Nanobody design against a halobacterial HTH domain protein

A surface rich in glutamate poses a chemical problem: a binder that covers carboxylates must replace the hydrogen bonds they make with water, while also fitting the nonpolar groups between them. The site on this target, a helix-turn-helix (HTH) domain protein from Halobacteria, is such a surface and is mostly helical. All structures and changes in binding described here are computed predictions, not measurements.

Target sequence: MSELTRETEREILEILIAESPLGVMEIAKTAERHPITVDQTCARLHEKGYIHSRGRGRYEVTENGVRQI

Starting nanobody: QVQLVESGGGLVQAGDSLRLSCAASGRTFGDVMSGWFRQALGKEREFVAVITLLVGLTYYTDSVKGRFTISRDNAKNTVYLQMNSLKPEDTAVYYCARIGPFARLRSVTPSDADYWGQGTQVTVSS

Modelled complex:
């Protein structure tokens, strides 16, 4: 996993720890990242069990996701 | 273990500015935010400002908004509180803290802190 990919994952986890639940557009604005990049990163974090859906398009961090920080 | 050391406190006059520093040493795993709290004589410790260490999101108690600015320099592992337009009501011991991962940015309380500094006195005379 590249340093940039890991950096984006950590940023999203930090944002969700601080502000969840949030959708991709809110996360992208906060992180100053492109929404497509954020959406792809959230899909990977979801697959890993680090975030989970809290309704349509909104995410919340899991206990396992907190441990990644 | 992490050690937090505040510096920059002192005696100033109303209207003056002061910059506090919080240097961290040691390892700070798991904490995603750092904050400043203050305790005036005879009062309980209260939240002042918080910053997320990676992205830099900030939040302030209402009484300091527009006057105080929290920032961080990750290369120096240091968090700052720039205090402008100081008032006598700002007189307190100021503490920095590392905030655990279960606190929300907009509702940080002293019980959310995992580590505390020793504090630095700020006294603002009229």
């Amino acid at each position: 996993m590249s340093e940039l990919t890991r950096e984006t994952e950590r940023e999203i986890l930090e944002i969700l720890i601080a502000e969840s639940p949030l959708g991709v557009m809110e996360i992208a604005k906060t992180a100053e990242r492109h929404p497509i990049t954020v959406d792809q990163t959230c899909a990977r974090l979801h697959e890993k069990g680090y975030i989970h859906s809290r309704g349509r398009g909104r995410y919340e961090v899991t206990e396992n996701g907190v441990r990644q920080i | 273990q992490v050690q937090l050391v505040e510096s920059g406190g002192g005696l100033v006059q109303a209207g003056d500015s002061l910059r506090l520093s919080c240097a961290a040493s040691g390892r700070t795993f798991g904490d995603v935010m750092s904050g400043w709290f203050r305790q005036a004589l005879g009062k309980e410790r209260e939240f002042v400002a918080v910053i997320t260490l990676l992205v830099g999101l900030t939040y302030y108690t209402d009484s300091v908004k527009g006057r105080f600015t929290i920032s961080r320099d990750n290369a120096k592992n240091t968090v700052y509180l720039q205090m402008n337009s100081l008032k006598p009501e700002d007189t307190a011991v100021y503490y920095c803290a590392r905030i655990g991962p279960f606190a929300r940015l907009r509702s940080v309380t002293p019980s959310d802190a995992d580590y505390w500094g020793q504090g630095t006195q700020v006294t603002v005379s009229s």

Residues are numbered sequentially along each chain, not by an antibody scheme. Initially, the nanobody's CDR2 lies around target E14, CDR1 touches target I17 and I69, and CDR3 reaches target A18, E19, S20, E63 and V66. Each design is built from and compared with the reference, the best design so far, beginning with the starting nanobody.

1. T52H has a large negative predicted effect. In the reference, CDR2 residue T52 sits against target E14 and hydrogen-bonds to it. With histidine, the complex cannot be placed reliably. The imidazole ring can form hydrogen bonds, but probably lacks the room or geometry to replace threonine's small hydroxyl group.

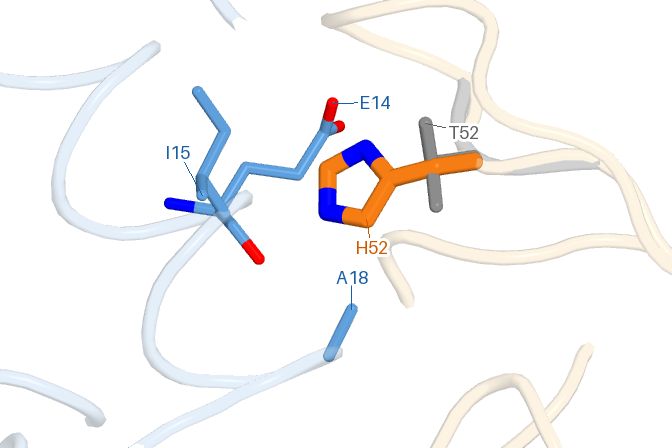
T52H laid onto the reference pose near target E14, I15 and A18, with the old side chain gray, the new one orange and target residues blue. Throughout, dashed lines are the polar contacts of just the one model drawn; the description keeps to bonds found in a majority of the models.

2. A103G leaves predicted binding essentially unchanged. This CDR3 position only grazes target I17, whether it holds alanine or glycine, so the methyl group appears to contribute little. The reference keeps A103.

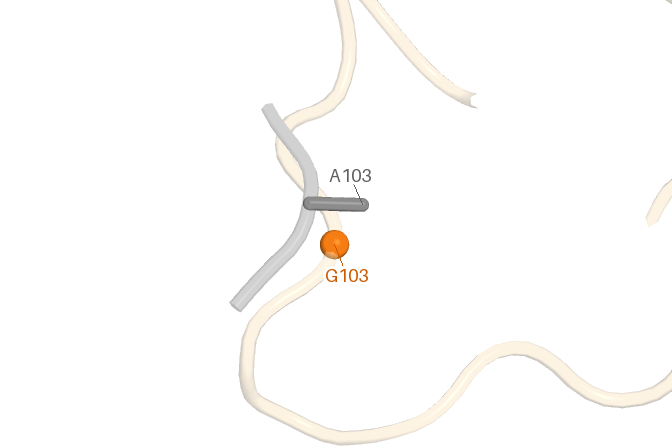
A103G, with no target residue close enough to be drawn.

3. L54E gives a much poorer predicted binder. L54 in CDR2 rests against target R10 and E14, and its backbone hydrogen-bonds to E14. The glutamate design has no dependable pose. Although glutamate could in principle pair with R10, it replaces a nonpolar side chain with negative charge near the target's own glutamates, a likely cost.

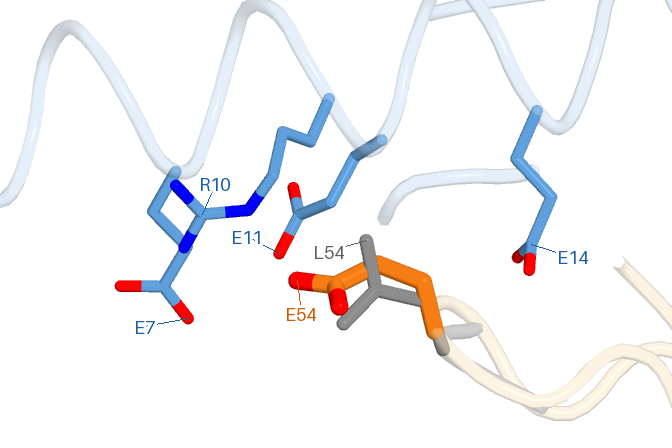
L54E beside target E7, R10, E11 and E14.

4. With L54I, the predicted effect is positive. Isoleucine keeps leucine's contacts with target R10 and E14, including the backbone hydrogen bond, and also reaches E11 and I69. Branching closer to the backbone seems to fit better among I69 and the hydrocarbon stems of the charged residues. This design becomes the reference.

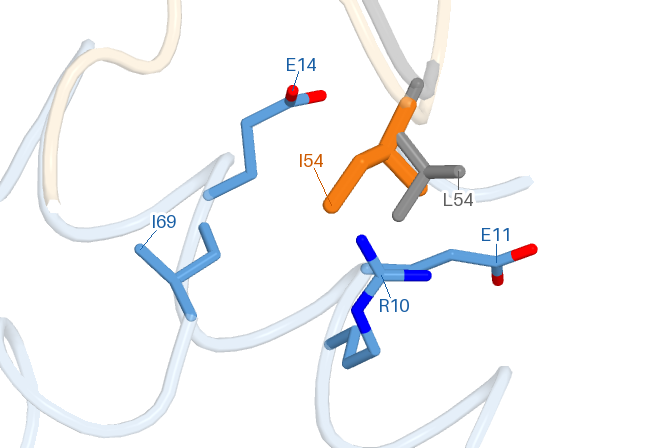
L54I among target R10, E11, E14 and I69.

5. The predicted effect of R106F is strongly negative. R106 in CDR3 forms a salt bridge with target E19, which a phenyl ring cannot reproduce. No reliable pose emerges, plausibly because the carboxylate loses its charged partner.

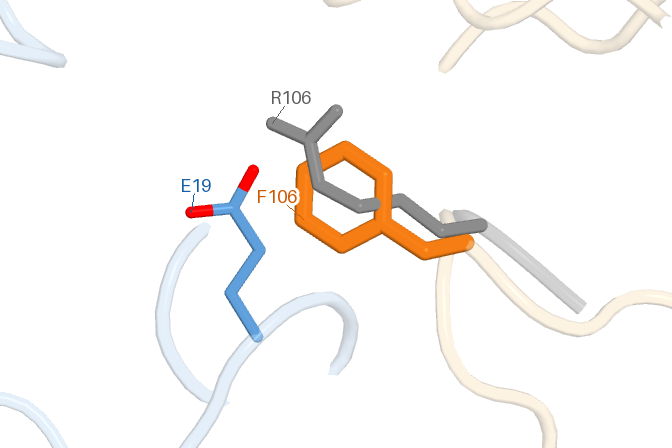
R106F near target E19.

6. L105H is a far poorer predicted binder. In the reference, CDR3 residue L105 makes a backbone-to-backbone hydrogen bond with target A18 and lies against E19. Histidine leaves the binding arrangement uncertain. It has the same backbone groups, so the likely difficulty is a flat, polar ring in place of an aliphatic side chain.

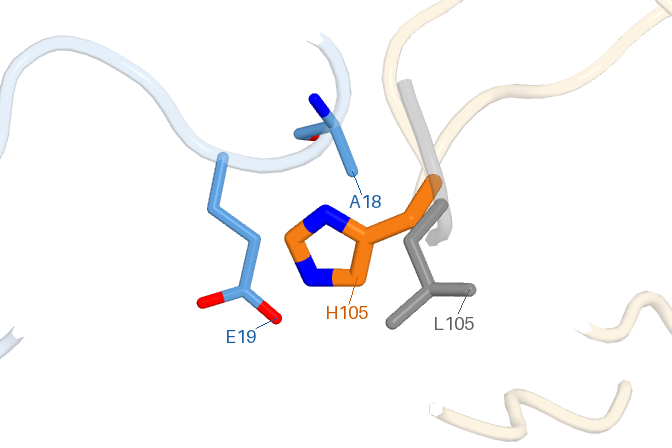
L105H next to target A18 and E19.

7. For L105K, the predicted effect is also large and negative. Lysine might be expected to attract target E19, but the design has no trustworthy pose. Leucine's branched, nonpolar shape may support the contact with E19 and the backbone bond to A18 better than a flexible, charged chain does.

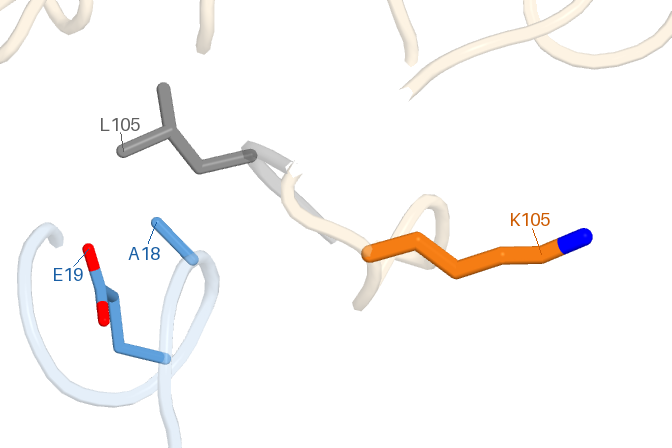
L105K laid onto the reference pose beside target A18 and E19.

8. R104K yields a better predicted binder. Although CDR3 residue R104 hydrogen-bonds to target S20 in the starting model, it only brushes I17, A18 and S20 in the current reference. Lysine hydrogen-bonds to S20 and to the backbone of I17. Both side chains are positive, so the gain probably reflects how the compact amino group fits where the target helix ends in a loop. K104 joins I54 in the reference.

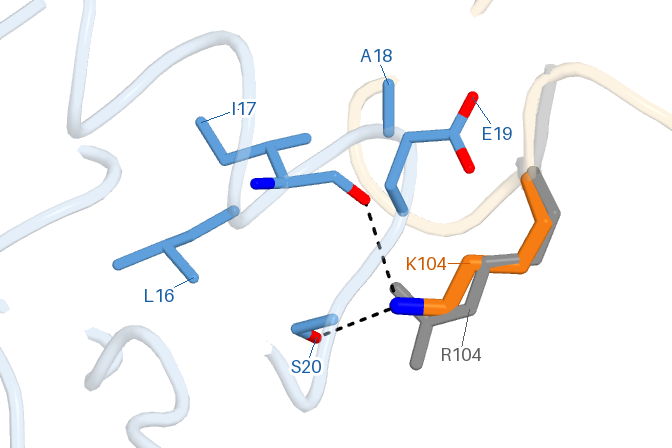
R104K alongside target L16, I17, A18, E19 and S20.

9. T52N makes a much poorer predicted binder. Asparagine is polar and fairly small, yet the model cannot settle on a pose. The close contact and hydrogen bond between T52 and target E14 seem to depend on threonine's particular shape, with a hydroxyl and a methyl near the backbone.

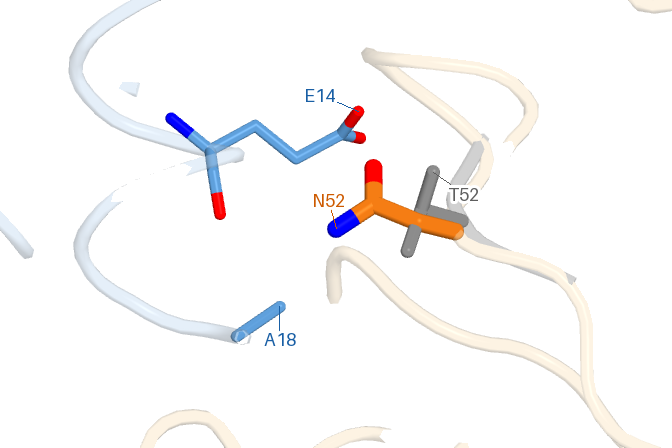
T52N laid onto the reference pose near target E14 and A18.

10. Together, I54N/L105H have a strongly negative predicted effect. Two aliphatic residues become polar: I54, which touches target R10, E11, E14 and I69, and L105, which touches A18 and E19. The resulting pose is unreliable. L105H is already unfavorable alone, so this design says little about N54.

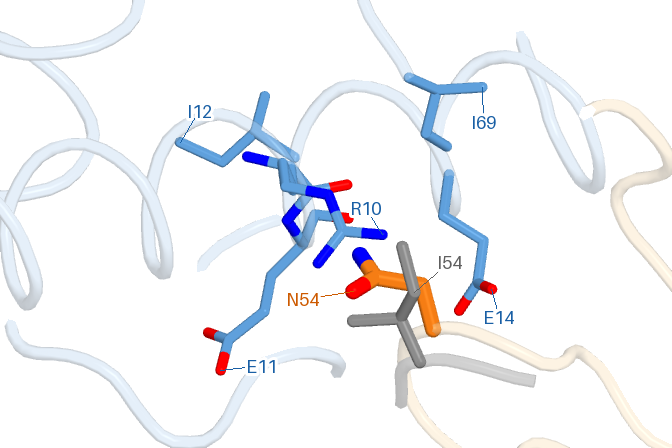
The I54N substitution of this pair, laid onto the reference pose near target R10, E11, I12, E14 and I69.

11. I54N alone is a far poorer predicted binder. It too lacks a dependable pose, even with L105 intact. Asparagine is similar in size to isoleucine, but its amide is probably a poor match for target I69 and the stems of R10, E11 and E14. As with L54E, this suggests that the position needs a nonpolar surface.

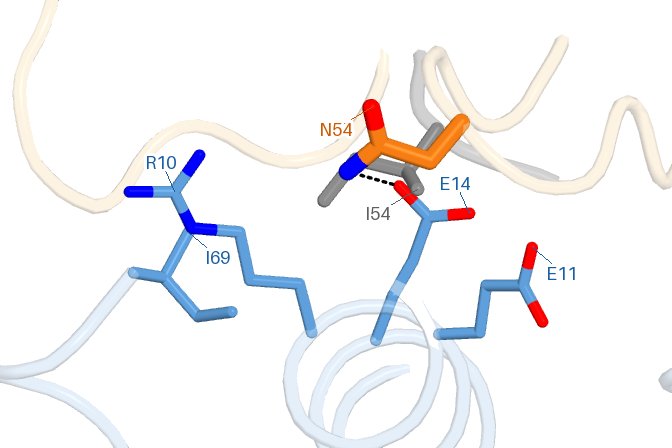
I54N among target R10, E11, E14 and I69.

12. The predicted effect of L53Y/L105R is large and negative. In CDR2, Y53 preserves the backbone hydrogen bond to target E14. In CDR3, R105 keeps the backbone bond to A18 and the contact with E19, gaining a salt bridge to E19 while no longer nestling against A18. These contacts do not readily explain so large a drop, and neither substitution is tested alone. An added salt bridge evidently does not guarantee better predicted binding.

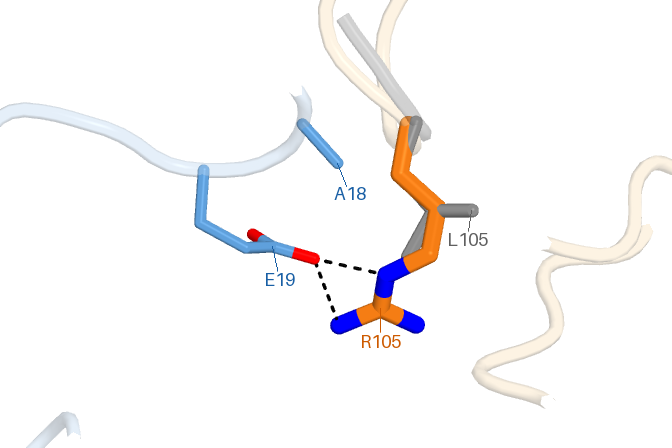
The L105R substitution of this pair beside target A18 and E19.

13. R106L gives a much poorer predicted binder. Leucine cannot maintain the salt bridge to target E19, and the complex has no well-defined pose. Since aromatic and aliphatic replacements fare alike, the loss of arginine's charged group is the likely common cause.

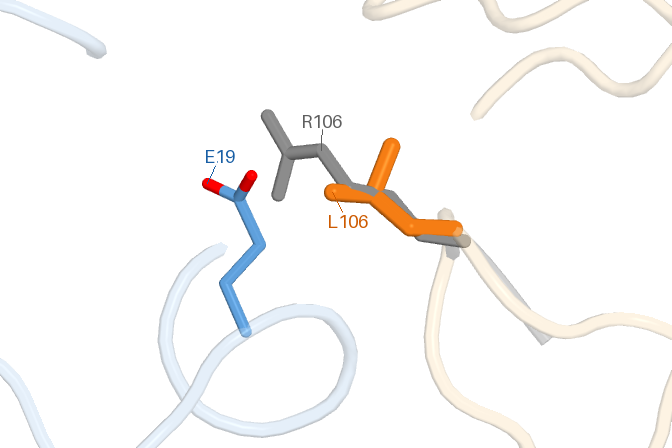
R106L near target E19.

14. G30S/V32E has a strongly negative predicted effect. In the reference CDR1, G30 just reaches target I69, while V32 lies against E14, I17 and I69. The new design cannot be positioned with confidence. A carboxylate between isoleucines and beside another glutamate is a plausible cause, but serine could also disturb the loop, and the two effects are not separated.

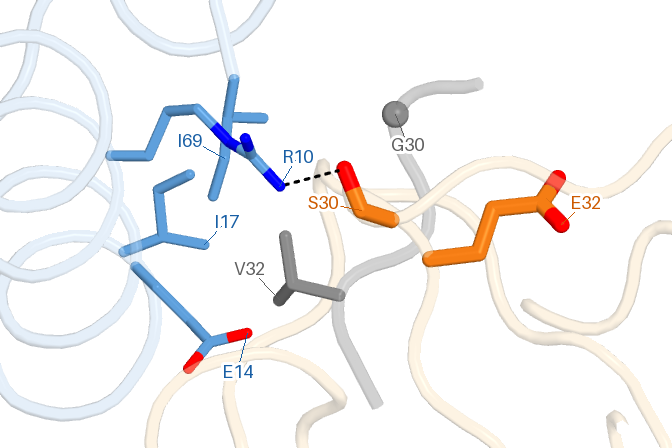
G30S/V32E near target R10, E14, I17 and I69.

15. L57K/L105I is a better predicted binder. K57 in CDR2 retains leucine's contact with target T30 and extends to E19, forming a salt bridge. I105 keeps the backbone bond to target A18 and the contact with E19, though it no longer nestles against A18. Elsewhere, binder V55 gains contact with target T30, and binder R106 loses its salt bridge to E19. Lysine thus appears to take over as that carboxylate's partner while position 105 stays aliphatic. Neither substitution can be credited separately, and both enter the reference.

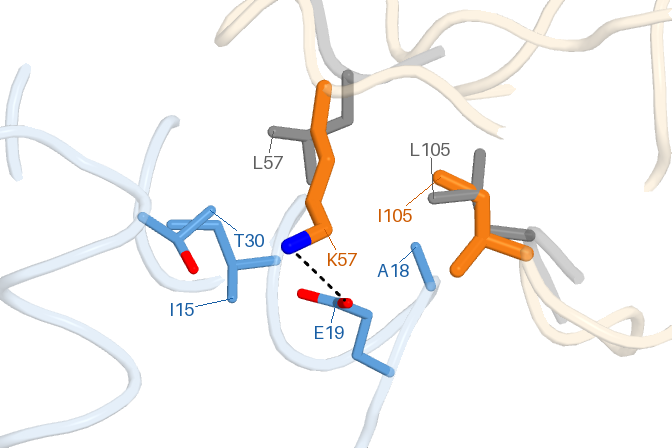
L57K/L105I near target I15, A18, E19 and T30.

16. With I54K/V55I, the predicted effect is strongly negative. In the reference, both CDR2 residues hydrogen-bond through their backbones to target E14. I54 also touches R10, E11 and I69, and V55 touches E11, I15 and T30. No reliable pose remains after substitution. Lysine would fit the pattern of polar residues faring poorly at 54, but the larger I55 might also crowd the helix.

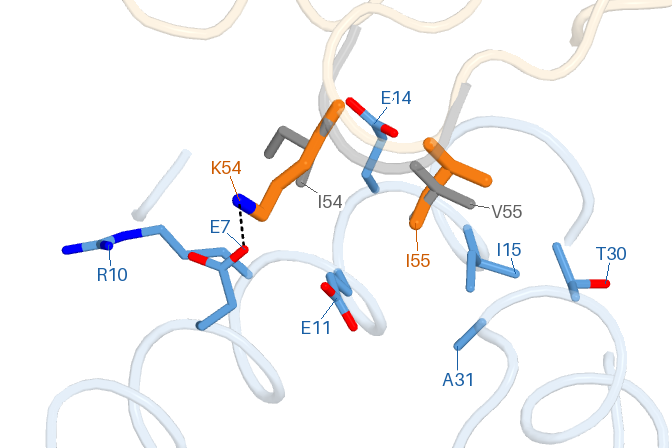
I54K/V55I near target R10, E11, E14, I15 and T30.

17. T52Y is a far poorer predicted binder. Tyrosine gives up threonine's hydrogen bond and contact with target E14 and leans against A18 instead. The pose shifts, and CDR3 loses the hydrogen bonds from K104 to target I17 and S20 and from I105 to A18. The bulky ring apparently displaces the nanobody enough to disrupt another loop.

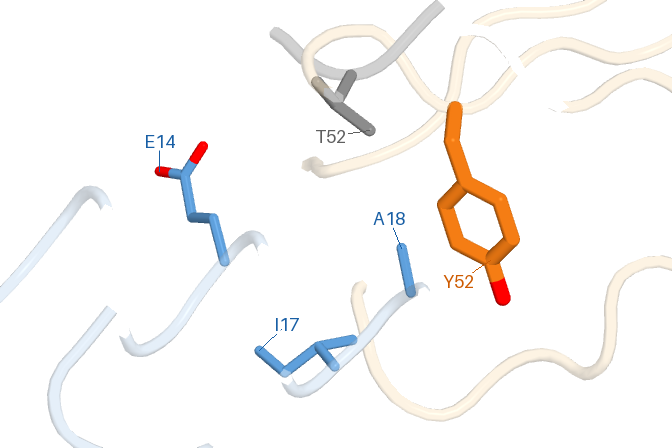
T52Y near target E14, I17 and A18.

The best design overall is design 15, carrying L54I/L57K/R104K/L105I. It is a far better predicted binder than the starting nanobody, although confidence in its modelled interface is only moderate.

Final nanobody: QVQLVESGGGLVQAGDSLRLSCAASGRTFGDVMSGWFRQALGKEREFVAVITLIVGKTYYTDSVKGRFTISRDNAKNTVYLQMNSLKPEDTAVYYCARIGPFAKIRSVTPSDADYWGQGTQVTVSS

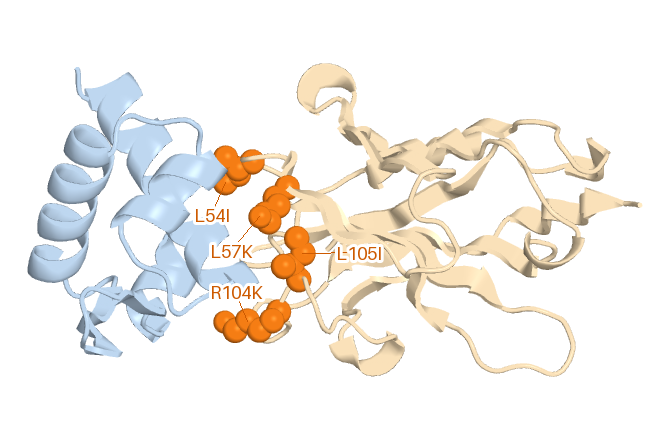
The whole final complex, with the target pale blue, the nanobody pale orange and side chains that differ from the start as orange spheres.

The predictions favor a binder that surrounds target E14 with hydrogen bonds, from the side chain of T52 and the backbone of residues 53 to 55. Threonine is preferred at 52 over histidine, asparagine and tyrosine. Around this center, they favor branched nonpolar side chains: isoleucine at 54, and leucine or isoleucine at 105, whose backbone bonds to target A18. Binder V32, V55 and P101 supply further nonpolar contacts, although none is tested alone.

Positive charge is favored at specific places: lysine at 104, facing target S20 and the I17 backbone, and a partner for target E19, supplied first by R106 and finally by K57. The changes to avoid, by these predictions, are extra bulk at 52, polar or charged side chains at 54 and 105, removal of E19's charged partner, and probably an acidic residue at 32.